The starting design is a 72-residue minibinder modelled against a short chain dehydrogenase from leotiomyceta, whose sequence here may cover only one domain.

Target sequence: MASTADTTNASNDLSMTAPPLVPTIHKTSYPSLAPTRPELNQSGKTVLITGGSAGIGFAIARAYAAASASKIILTGRRSDVLQQATSKLTGEFPNSTIIPRLCDVANTEDSLKLWSDLNDDGILVDVLVLNAAKFGHYQQPLLEADLDFAWSLYETNVKSLLNFCQQLHKQQKVDGERKAIVYVSTVAIHSPAIAATLPVYSLSKMSGHLLIQSIAENVDRQKLQIVTFHPGQILSDAARAAGLDESSAPFDDAENLPGHWAVWASTPQAGFLHGRFAWAAWDVDELSSGDVRKRIDEHDDFLTLKLIGL

Starting binder sequence: MKKYLFILYILNLDTGELTIFIFRAKDDRKKEALLLAAFIANNVVSDDDDDYEFELKMYEIDDDDDDDVFDF

In silico complex, binder last:
């Protein structure tokens, strides 16, 4: 059983949908995020996407290909899934070079081999998309949770993030080029109701989020831009198997919105969000202007994970 | 306002492992609970390539009877 008493919030409200920070909330992609826009073009760029062979990671890979990225490196744990993803993207975008790499990001030997092979081949990454995550199947109260299971989530959700950021940083010392990190986070980092339901997963994701936020505080955003986002809630085959359909809840578009957002987040247009967390559902033009933009610019801790009350 | 108890059963068909997630929501948050169920299902299948069977059940409950689950 994974329940505890809900005493932390007067409303006890679960929210899985975007808070209305801006007037326009999107479920699907829109012209400002179109990856074919000149401002979003990725020609000449090498993109590395962890967990890029399926789900949100694949949607992000497709968006970078649509933005004319020159090389797209997909990591994943299964050779056949990687090959299928590679074949699909190569067929749709023959001018992008799709590079599948078998890598469990939690495995240090796999990660070292991945980066060593890239360095030996002279492949320098410009954009790192940190998407791979582990959910785990056992969500017990933390005091009853299996210690080894709980720590195993940290290998993927925390340690791998630092490892990959460090490897990107080492390459930046070599080529001196502007780089970007896009971190795929989750609604679970700011929802007490979700954290109470999924405590082991949520703790690991909150920890990874703070890691990325802390890295962003210590870098020059003109050299290394770091933007973090929640991609939304999709109607997957798994959700359909559970009996859900389009009428059940306000699902988000999995095919375009999160991937297009990730491309935009890696460009200088999103530099004002460096070190911040956003929802893919928030209109990027409305984030960039008016009272919301002013709050972002004037408050270093707006849209960051912090202790409330101080 | 009415409350509902949601139980999501997830059977791993390759291992036989059954995982159960329990949560609740007031009537005006039923769609949020369904999004949470989808979130859980999506994340479970993303961890591996095993086959899963899912069942989501919803039961109406009294506000004062729910000792062992979170409100949403």
């Amino acid at each position: 059983m994974a329940s505890t008493a809900d005493t932390t919030n007067a409303s006890n409200d679960l929210s899985m949908t975007a808070p209305p920070l801006v007037p326009t909330i999107h479920k699907t992609s829109y012209p400002s995020l179109a990856p074919t826009r000149p401002e979003l073009n990725q020609s000449g760029k090498t993109v590395l996407i962890t967990g890029g062979s399926a789900g949100i990671g694949f949607a992000i890979a497709r968006a970078y290909a649509a933005a004319s990225a020159s090389k797209i490196i997909l990591t994943g744990r299964r050779s056949d899934v990687l090959q299928q993803a590679t074949s699909k993207l190569t067929g749709e975008f023959p001018n992008s070079t799709i590079i599948p790499r078998l890598c469990d990001v939690a495995n240090t030997e796999d990660s070292l081999k991945l980066w060593s092979d890239l360095n030996d081949d002279g492949i320098l990454v410009d954009v790192l998309v940190l998407n791979a995550a582990k959910f785990g199947h056992y969500q017990q109260p933390l005091l009853e949770a299996d210690l080894d299971f709980a720590w195993s989530l940290y290998e993927t959700n925390v340690k791998s993030l630092l490892n990959f950021c460090q490897q990107l940083h080492k390459q930046q010392k070599v080529d001196g080029e502007r780089k970007a990190i896009v971190y795929v986070s989750t609604v679970a980092i700011h929802s007490p109701a979700i954290a109470a339901t999924l405590p082991v997963y949520s703790l690991s994701k909150m920890s990874g989020h703070l890691l990325i936020q802390s890295i962003a505080e210590n870098v020059d955003r003109q050299k290394l831009q770091i933007v973090t986002f929640h991609p939304g809630q999709i109607l997957s085959d798994a959700a359909r198997a559970a009996g859900l359909d389009e009428s059940s809840a306000p699902f988000d578009d999995a095919e375009n919105l999160p991937g297009h957002w990730a491309v935009w987040a890696s460009t200088p247009q999103a530099g004002f969000l460096h070190g911040r967390f956003a929802w893919a559902a928030w209109d990027v033009d409305e984030l960039s202007s008016g009272d919301v933009r002013k709050r972002i610019d004037e408050h270093d801790d707006f849209l960051t994970l912090k202790l409330i009350g101080l | 306002m009415k409350k509902y108890l949601f139980i999501l059963y997830i059977l791993n068909l390759d291992t036989g492992e059954l995982t159960i997630f329990i949560f609740r929501a007031k009537d005006d948050r039923k769609k949020e609970a369904l999004l949470l169920a989808a979130f859980i299902a999506n994340n479970v299948v993303s961890d591996d390539d095993d086959d899963y069977e899912f069942e989501l059940k919803m039961y109406e409950i009294d506000d004062d009877d729910d000792d062992d689950v979170f409100d949403f």

The binder meets the target mainly through its helix. One end lies by target L14, M16 and P250, the middle against target F135, L198 and F251, and the other end near target R77. Binder strands add contacts along the sides, while binder F70 and F72 reach target A196 and A193. All structures and binding outcomes here come from computation, not from experiment.

## Candidate 1

Q: Binder F21, on the second strand, rests against target Q139 and L198. In the binder, strand residue E17 has no lasting contact, and loop residue D48 grazes target R77 and H137. What do E17->I, F21->Y and D48->N do?

A: The ranking is essentially unchanged, so the starting design stays. Y21 keeps the same partners, probably because it keeps the ring, while I17 and N48 remain peripheral.

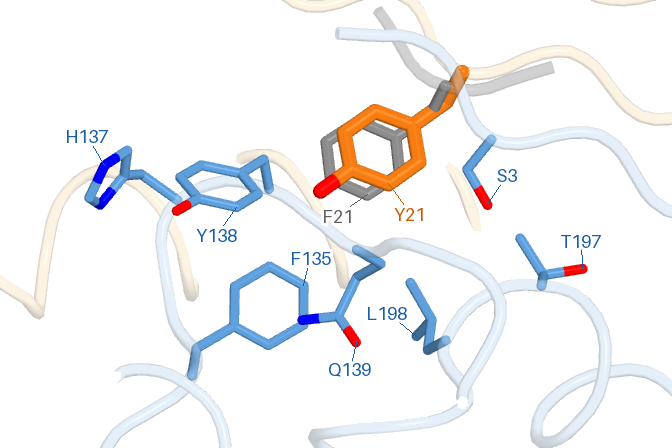
Binder F21->Y near target Q139 and L198, with the old side chain gray, the new one orange and target residues blue. In every panel, a dashed line is a polar contact in that particular model; a bond that most other predictions lack is treated as absent in the text.

## Candidate 2

Q: On the binder helix, A33 brushes target L14 and A38 sits against target F251. How do A33->F and A38->F fare?

A: The candidate ranks far lower and is dropped. The calculation cannot place the binder reliably, so there are no new contacts to read. A ring at position 38 may crowd target F251, though neither substitution is tested alone.

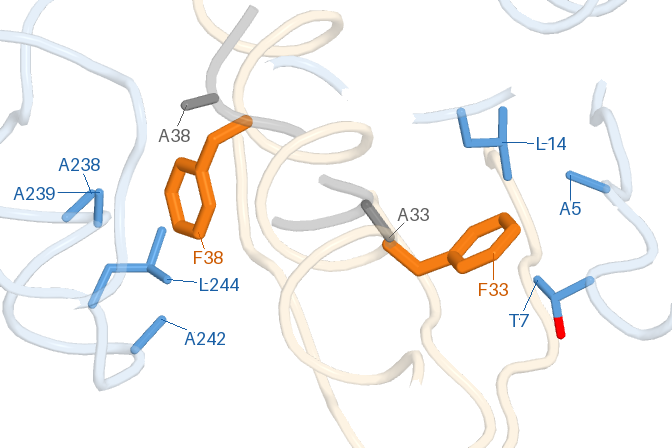
Binder A38->F and A33->F with target L14, A238, A239 and L244.

## Candidate 3

Q: Binder helix residue E32 touches target L14 and hydrogen-bonds to target T17 and the backbone of M16 and T17. Binder D68, in a loop, has no stable partner. What follows from E32->R and D68->R?

A: This is a large predicted loss, and it is discarded. R32 still touches target L14 but loses the hydrogen bonds, and R68 finds no partner. Arginine's side chain donates hydrogen bonds, so it probably cannot replace an acceptor facing backbone NH groups.

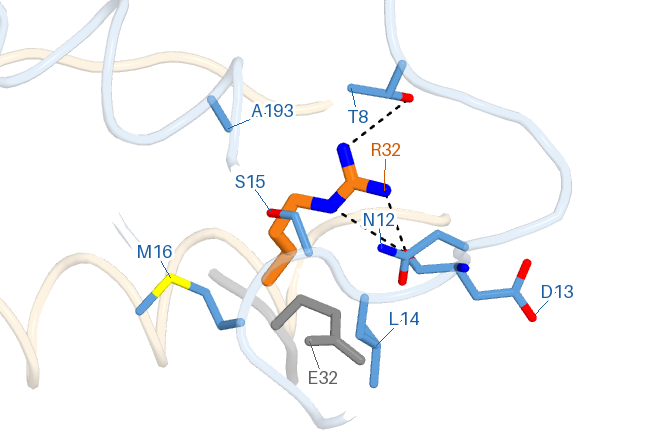
Binder E32->R beside target L14, S15 and M16.

## Candidate 4

Q: Binder L56, on the third strand, lightly touches target A242 and L244, and loop residue F70 lies on target A196. What about L56->F with F70->Y?

A: The calculation disfavors the pair, which is not kept. F56 settles against target A242 and L244, but Y70 loses its contact, and binder E32 loses its bond to the target M16 backbone. These losses may outweigh the added packing.

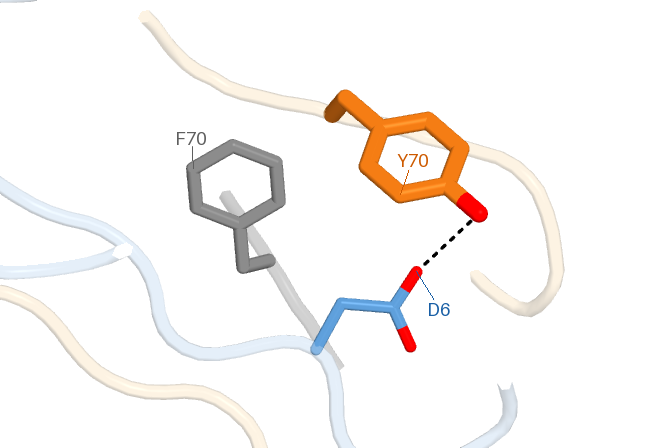
Binder F70->Y near target D6, with the old binder laid onto the new pose.

## Candidate 5

Q: Binder helix residue I40 contacts target F135 and L198, and loop residue D49 forms a salt bridge with target R78. How do I40->T and D49->E compare?

A: The candidate is expected to be a weaker binder and is set aside. T40 reaches only target F135, and E49 touches target R78 without the salt bridge. Either the reduced nonpolar surface or the longer acid's poorer geometry could be responsible.

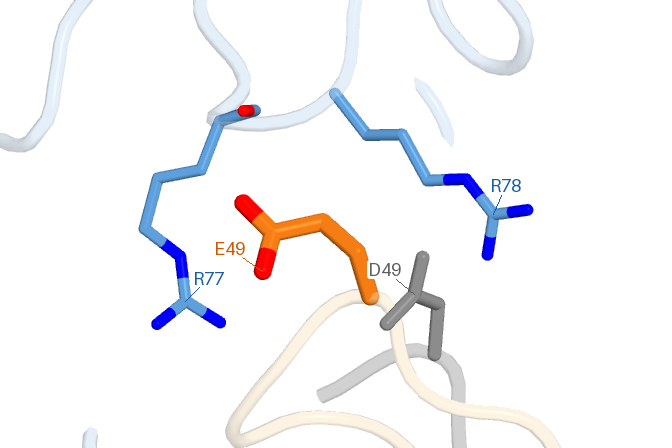
Binder D49->E beside target R77 and R78.

## Candidate 6

Q: Binder A38 faces target F251, D48 skims target R77 and H137, and strand residue Y52 lies against and hydrogen-bonds to target H137. What happens with A38->V, D48->F and Y52->D?

A: The candidate ranks much lower, has no trustworthy pose and is dropped. As in candidate 2, position 38 grows, which suggests a tight space, although losing the Y52 ring or adding F48 could also matter.

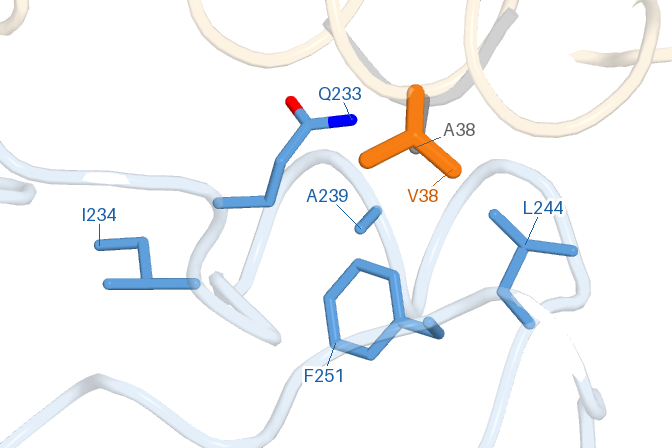
Binder A38->V among target Q233, I234, L244 and F251.

## Candidate 7

Q: Binder helix residue N42 hydrogen-bonds to target S236 and the backbone of target I234, while loop residue D71 makes no regular contact. What do N42->F and D71->P bring?

A: The ranking holds about level, and the starting design remains. F42 leans on target S236 without the hydrogen bonds, and P71 stays uninvolved. Nonpolar contact may compensate for the lost polar ones.

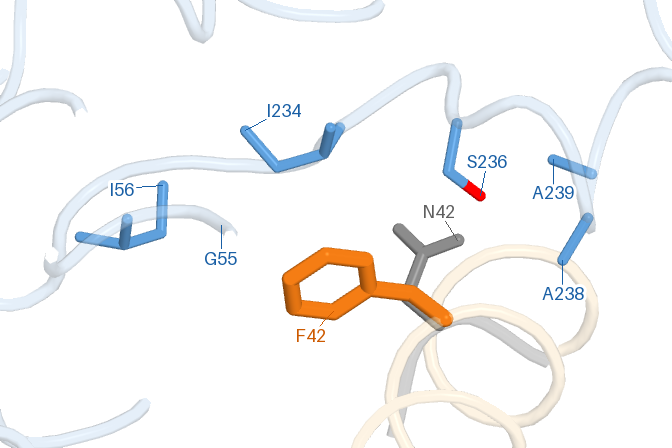
Binder N42->F near target I234 and S236.

## Candidate 8

Q: Binder E32 hydrogen-bonds to the target's M16–T17 stretch, and loop residue V69 has no fixed partner. How does E32->Q with V69->M fare?

A: There is no clear predicted change, so neither is adopted. Q32 bonds to target T17 and the M16 backbone, and M69 remains free. An amide can still accept hydrogen bonds, suggesting that this matters more than negative charge. New contacts between the binder's second strand and the target's N-terminal tail bring no net gain.

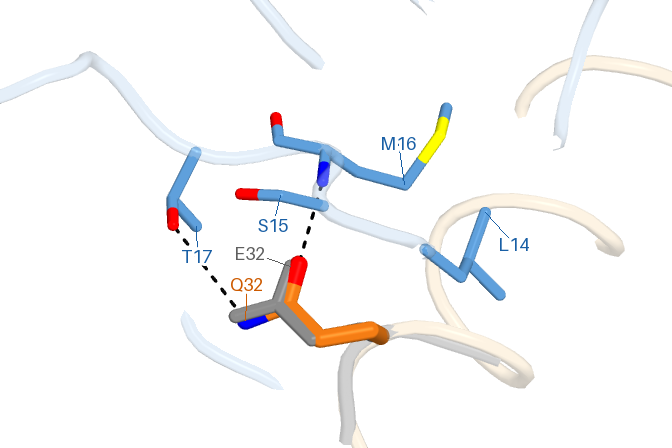
Binder E32->Q with target L14, S15, M16 and T17.

## Candidate 9

Q: On the binder helix, A33 is just within reach of target L14, and A41 touches target A238. What comes of A33->V and A41->V?

A: The candidate ranks about the same and is not carried forward. Both valines keep the alanines' partners, so these positions appear to have room for a small branched side chain.

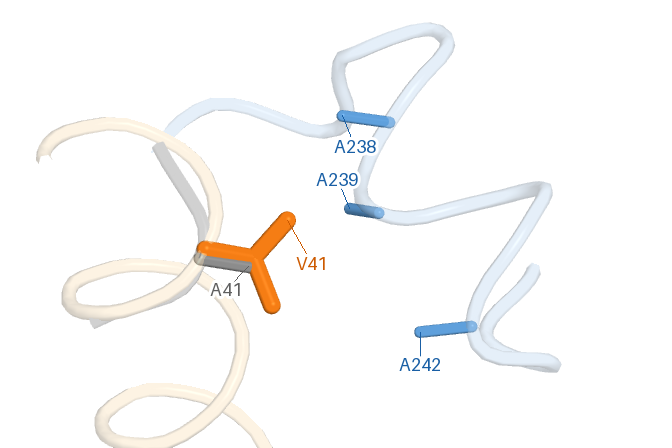
Binder A41->V near target A238, A239 and A242.

## Candidate 10

Q: Binder A41 touches target A238. Binder D47, at the helix end, lies against target K134 and F135, bonds to the backbone of target F135 and G136, and reaches target R77 through its own backbone. What do A41->I and D47->S do?

A: The candidate ranks higher and becomes the best design so far. I41 spans target A238 and A239, while S47 keeps the aspartate's contacts except the bond to target G136. Isoleucine may cover the alanine patch more fully, but the credit cannot be divided. Elsewhere, the binder's second strand gains contacts with the target's tail, and binder V45 and F54 lose some packing.

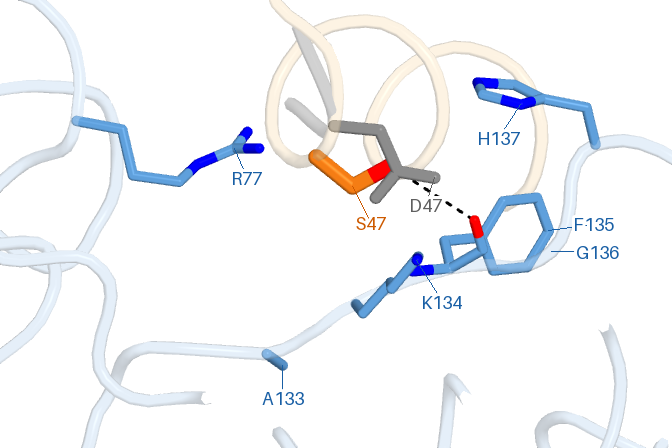
Binder D47->S with target R77, K134, F135 and G136.

## Candidate 11

Q: In the best design so far, binder E17 hydrogen-bonds to target Y138, F21 meets target Q139 and L198, and helix residue L34 touches target L244 and S248. What about E17->F, F21->L and L34->S?

A: The calculation shows no real preference, and candidate 10 stays. F17 and L21 lose their contacts, S34 retains only target S248, and binder L56 gains a backbone bond to target A242. The lost contacts probably contribute little, or are offset.

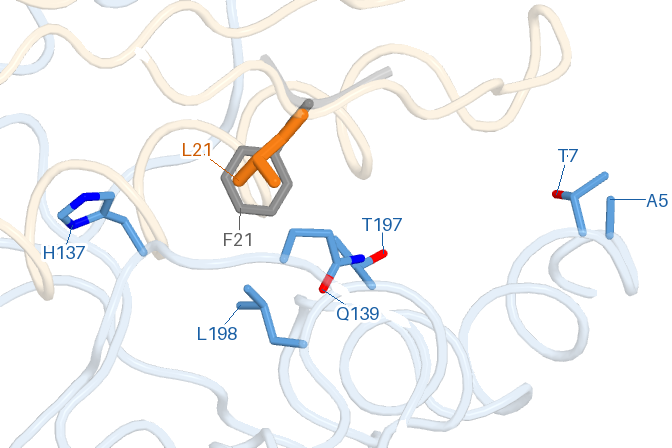
Binder F21->L near target Q139, T197 and L198.

## Candidate 12

Q: Binder L18 pairs through its backbone with target M1 and S3, helix residue L36 touches target L14, and L56 touches target L244. How do L18->I, L36->I and L56->W fare?

A: The result is a predicted loss, and the substitutions are discarded. I36 shifts to target M16 and I194, and W56 bonds to the target A242 backbone. However, I18 and neighboring binder strand residues lose contacts with the target's tail, which may outweigh those additions.

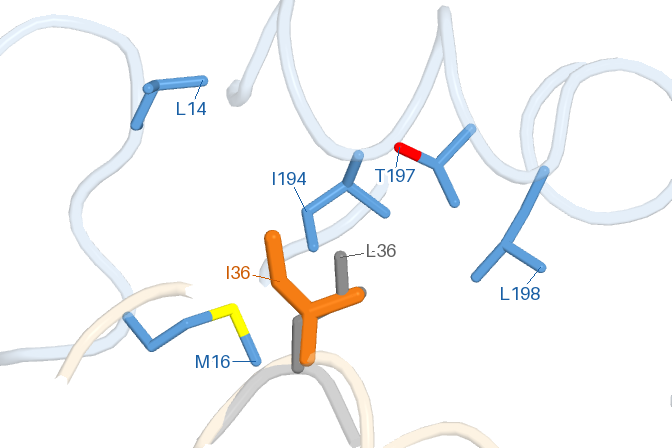
Binder L36->I among target L14, M16 and I194.

## Candidate 13

Q: On the binder helix, L34 rests against target L244 and S248, and N43 against target F135. What follows from L34->N and N43->Q?

A: The calculation favors this candidate, making it the best design so far. Both residues keep their partners, while N34 adds a hydrogen bond to the target S248 backbone and Q43 adds one to target Y201. Each amide seems to have the reach to add polar bonding without sacrificing packing, though their separate effects are unknown.

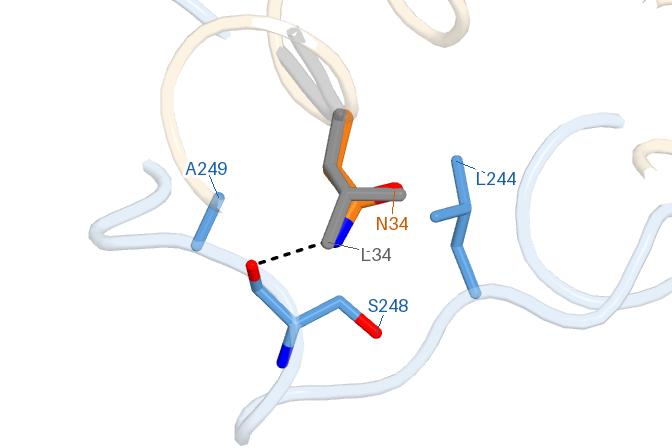
Binder L34->N beside target L244, S248 and A249.

## Candidate 14

Q: On the binder's second strand, I20 makes a backbone bond with target S3 and F23 grazes target T7. Binder A33 brushes target L14. What do I20->V, F23->M and A33->F produce?

A: The candidate ranks lower, leaving candidate 13 in place. V20 pairs with target A5 instead, M23 touches target L14, and F33 finds no partner. Binder L36 and F54 lose packing, which may explain the decline. A pose forms despite F33, pointing further toward F38 as the difficulty in candidate 2.

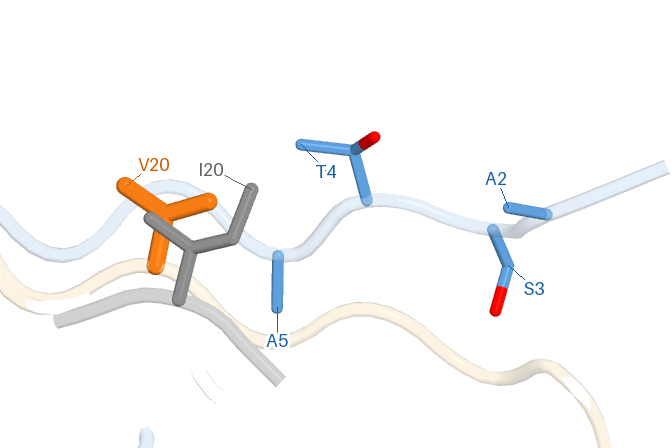
Binder I20->V along target A2, S3, T4 and A5.

## Candidate 15

Q: On the binder helix, K31 lies against target A249 and P250, E32 touches target L14 and bonds to the target S15 backbone, and L36 contacts target M16 and T197. How do K31->E, E32->D and L36->Y fare?

A: This is a predicted gain, and it becomes the best design so far. E31 keeps the same partners, and D32 accepts a hydrogen bond from the target M16 backbone. Y36 spreads across target M16, I194, T197 and L198 and hydrogen-bonds to T197, while binder F70 gains target A193, A196 and T197. A hydroxyl-bearing ring plausibly suits this largely nonpolar patch, but its effect is not isolated.

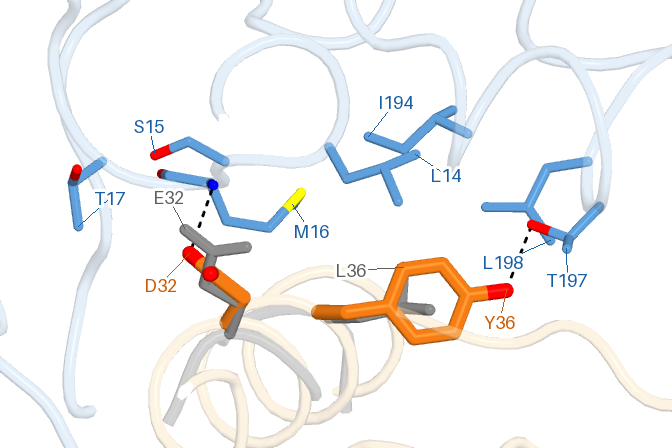
Binder L36->Y and E32->D with target S15, M16, I194, T197 and L198.

## Candidate 16

Q: Binder Y36 covers target M16, I194, T197 and L198, and I41 covers target A238 and A239. What happens with Y36->T and I41->W?

A: The candidate is strongly disfavored and is dropped, with no dependable placement on the target. Threonine may leave the broad patch unfilled, tryptophan may be too large for position 41, or both.

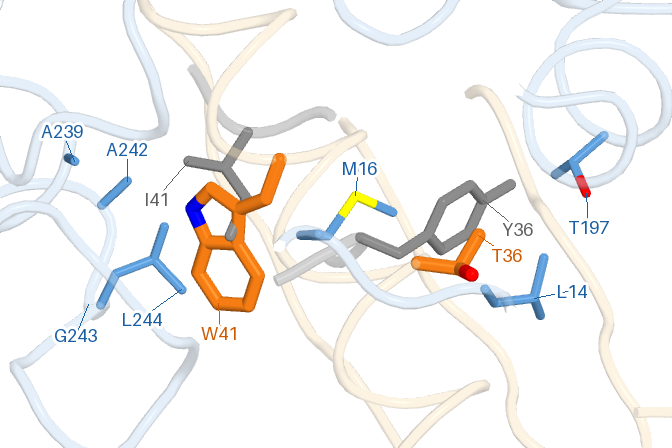
Binder Y36->T and I41->W with target M16, T197, A239 and A242.

## Candidate 17

Q: Binder S47 sits against target K134 and F135 and bonds to the F135 backbone, while strand residue F54 touches target A238 and A242. What do S47->Y and F54->Y do?

A: The candidate is expected to be a much weaker binder and is not kept. Y47 adds contact with target A133 but loses the bond to target F135, and Y54 keeps its partners. Binder F39 and F70 also lose some packing. A bulky residue at 47 may shift the helix, though the contacts only partly explain so large a fall.

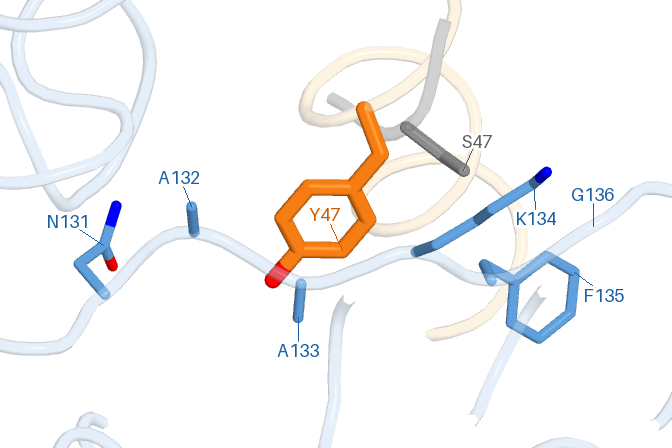
Binder S47->Y beside target A133, K134, F135 and G136.

## What the target wants

The best design overall is candidate 15, which carries K31->E, E32->D, L34->N, L36->Y, A41->I, N43->Q and D47->S. It ranks far higher than the start, and its predicted interface is confident.

Final binder sequence: MKKYLFILYILNLDTGELTIFIFRAKDDRKEDANLYAAFIINQVVSSDDDDYEFELKMYEIDDDDDDDVFDF

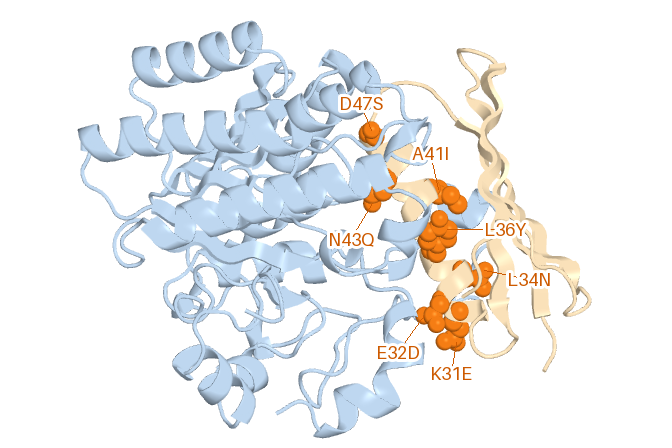
The final complex, with the target pale blue, the binder pale orange and side chains that differ from the start as orange spheres.

The predictions favor a binder helix with a largely nonpolar center. Binder L35, Y36, F39 and I40 cover the surface formed by target M16, F135, I194, L198 and F251, and I41 fits against target A238 and A239. Binder F54, F70 and F72 extend the packing to nearby target helices.

Around that center, the calculation favors polar groups with suitable reach: an acceptor at binder 32 for the target M16 backbone, amides at 34 and 43 for target S248 and Y201, and a small hydrogen-bonding residue at 47 for the target F135 backbone. Aspartate at binder 49 pairs with a target arginine, R77 in the final model.

Because the substitutions come in groups, the cautions are inferences. The predictions argue against enlarging binder A38, placing arginine at 32, putting large rings at 41 or 47, and shrinking 36 or 40 to threonine.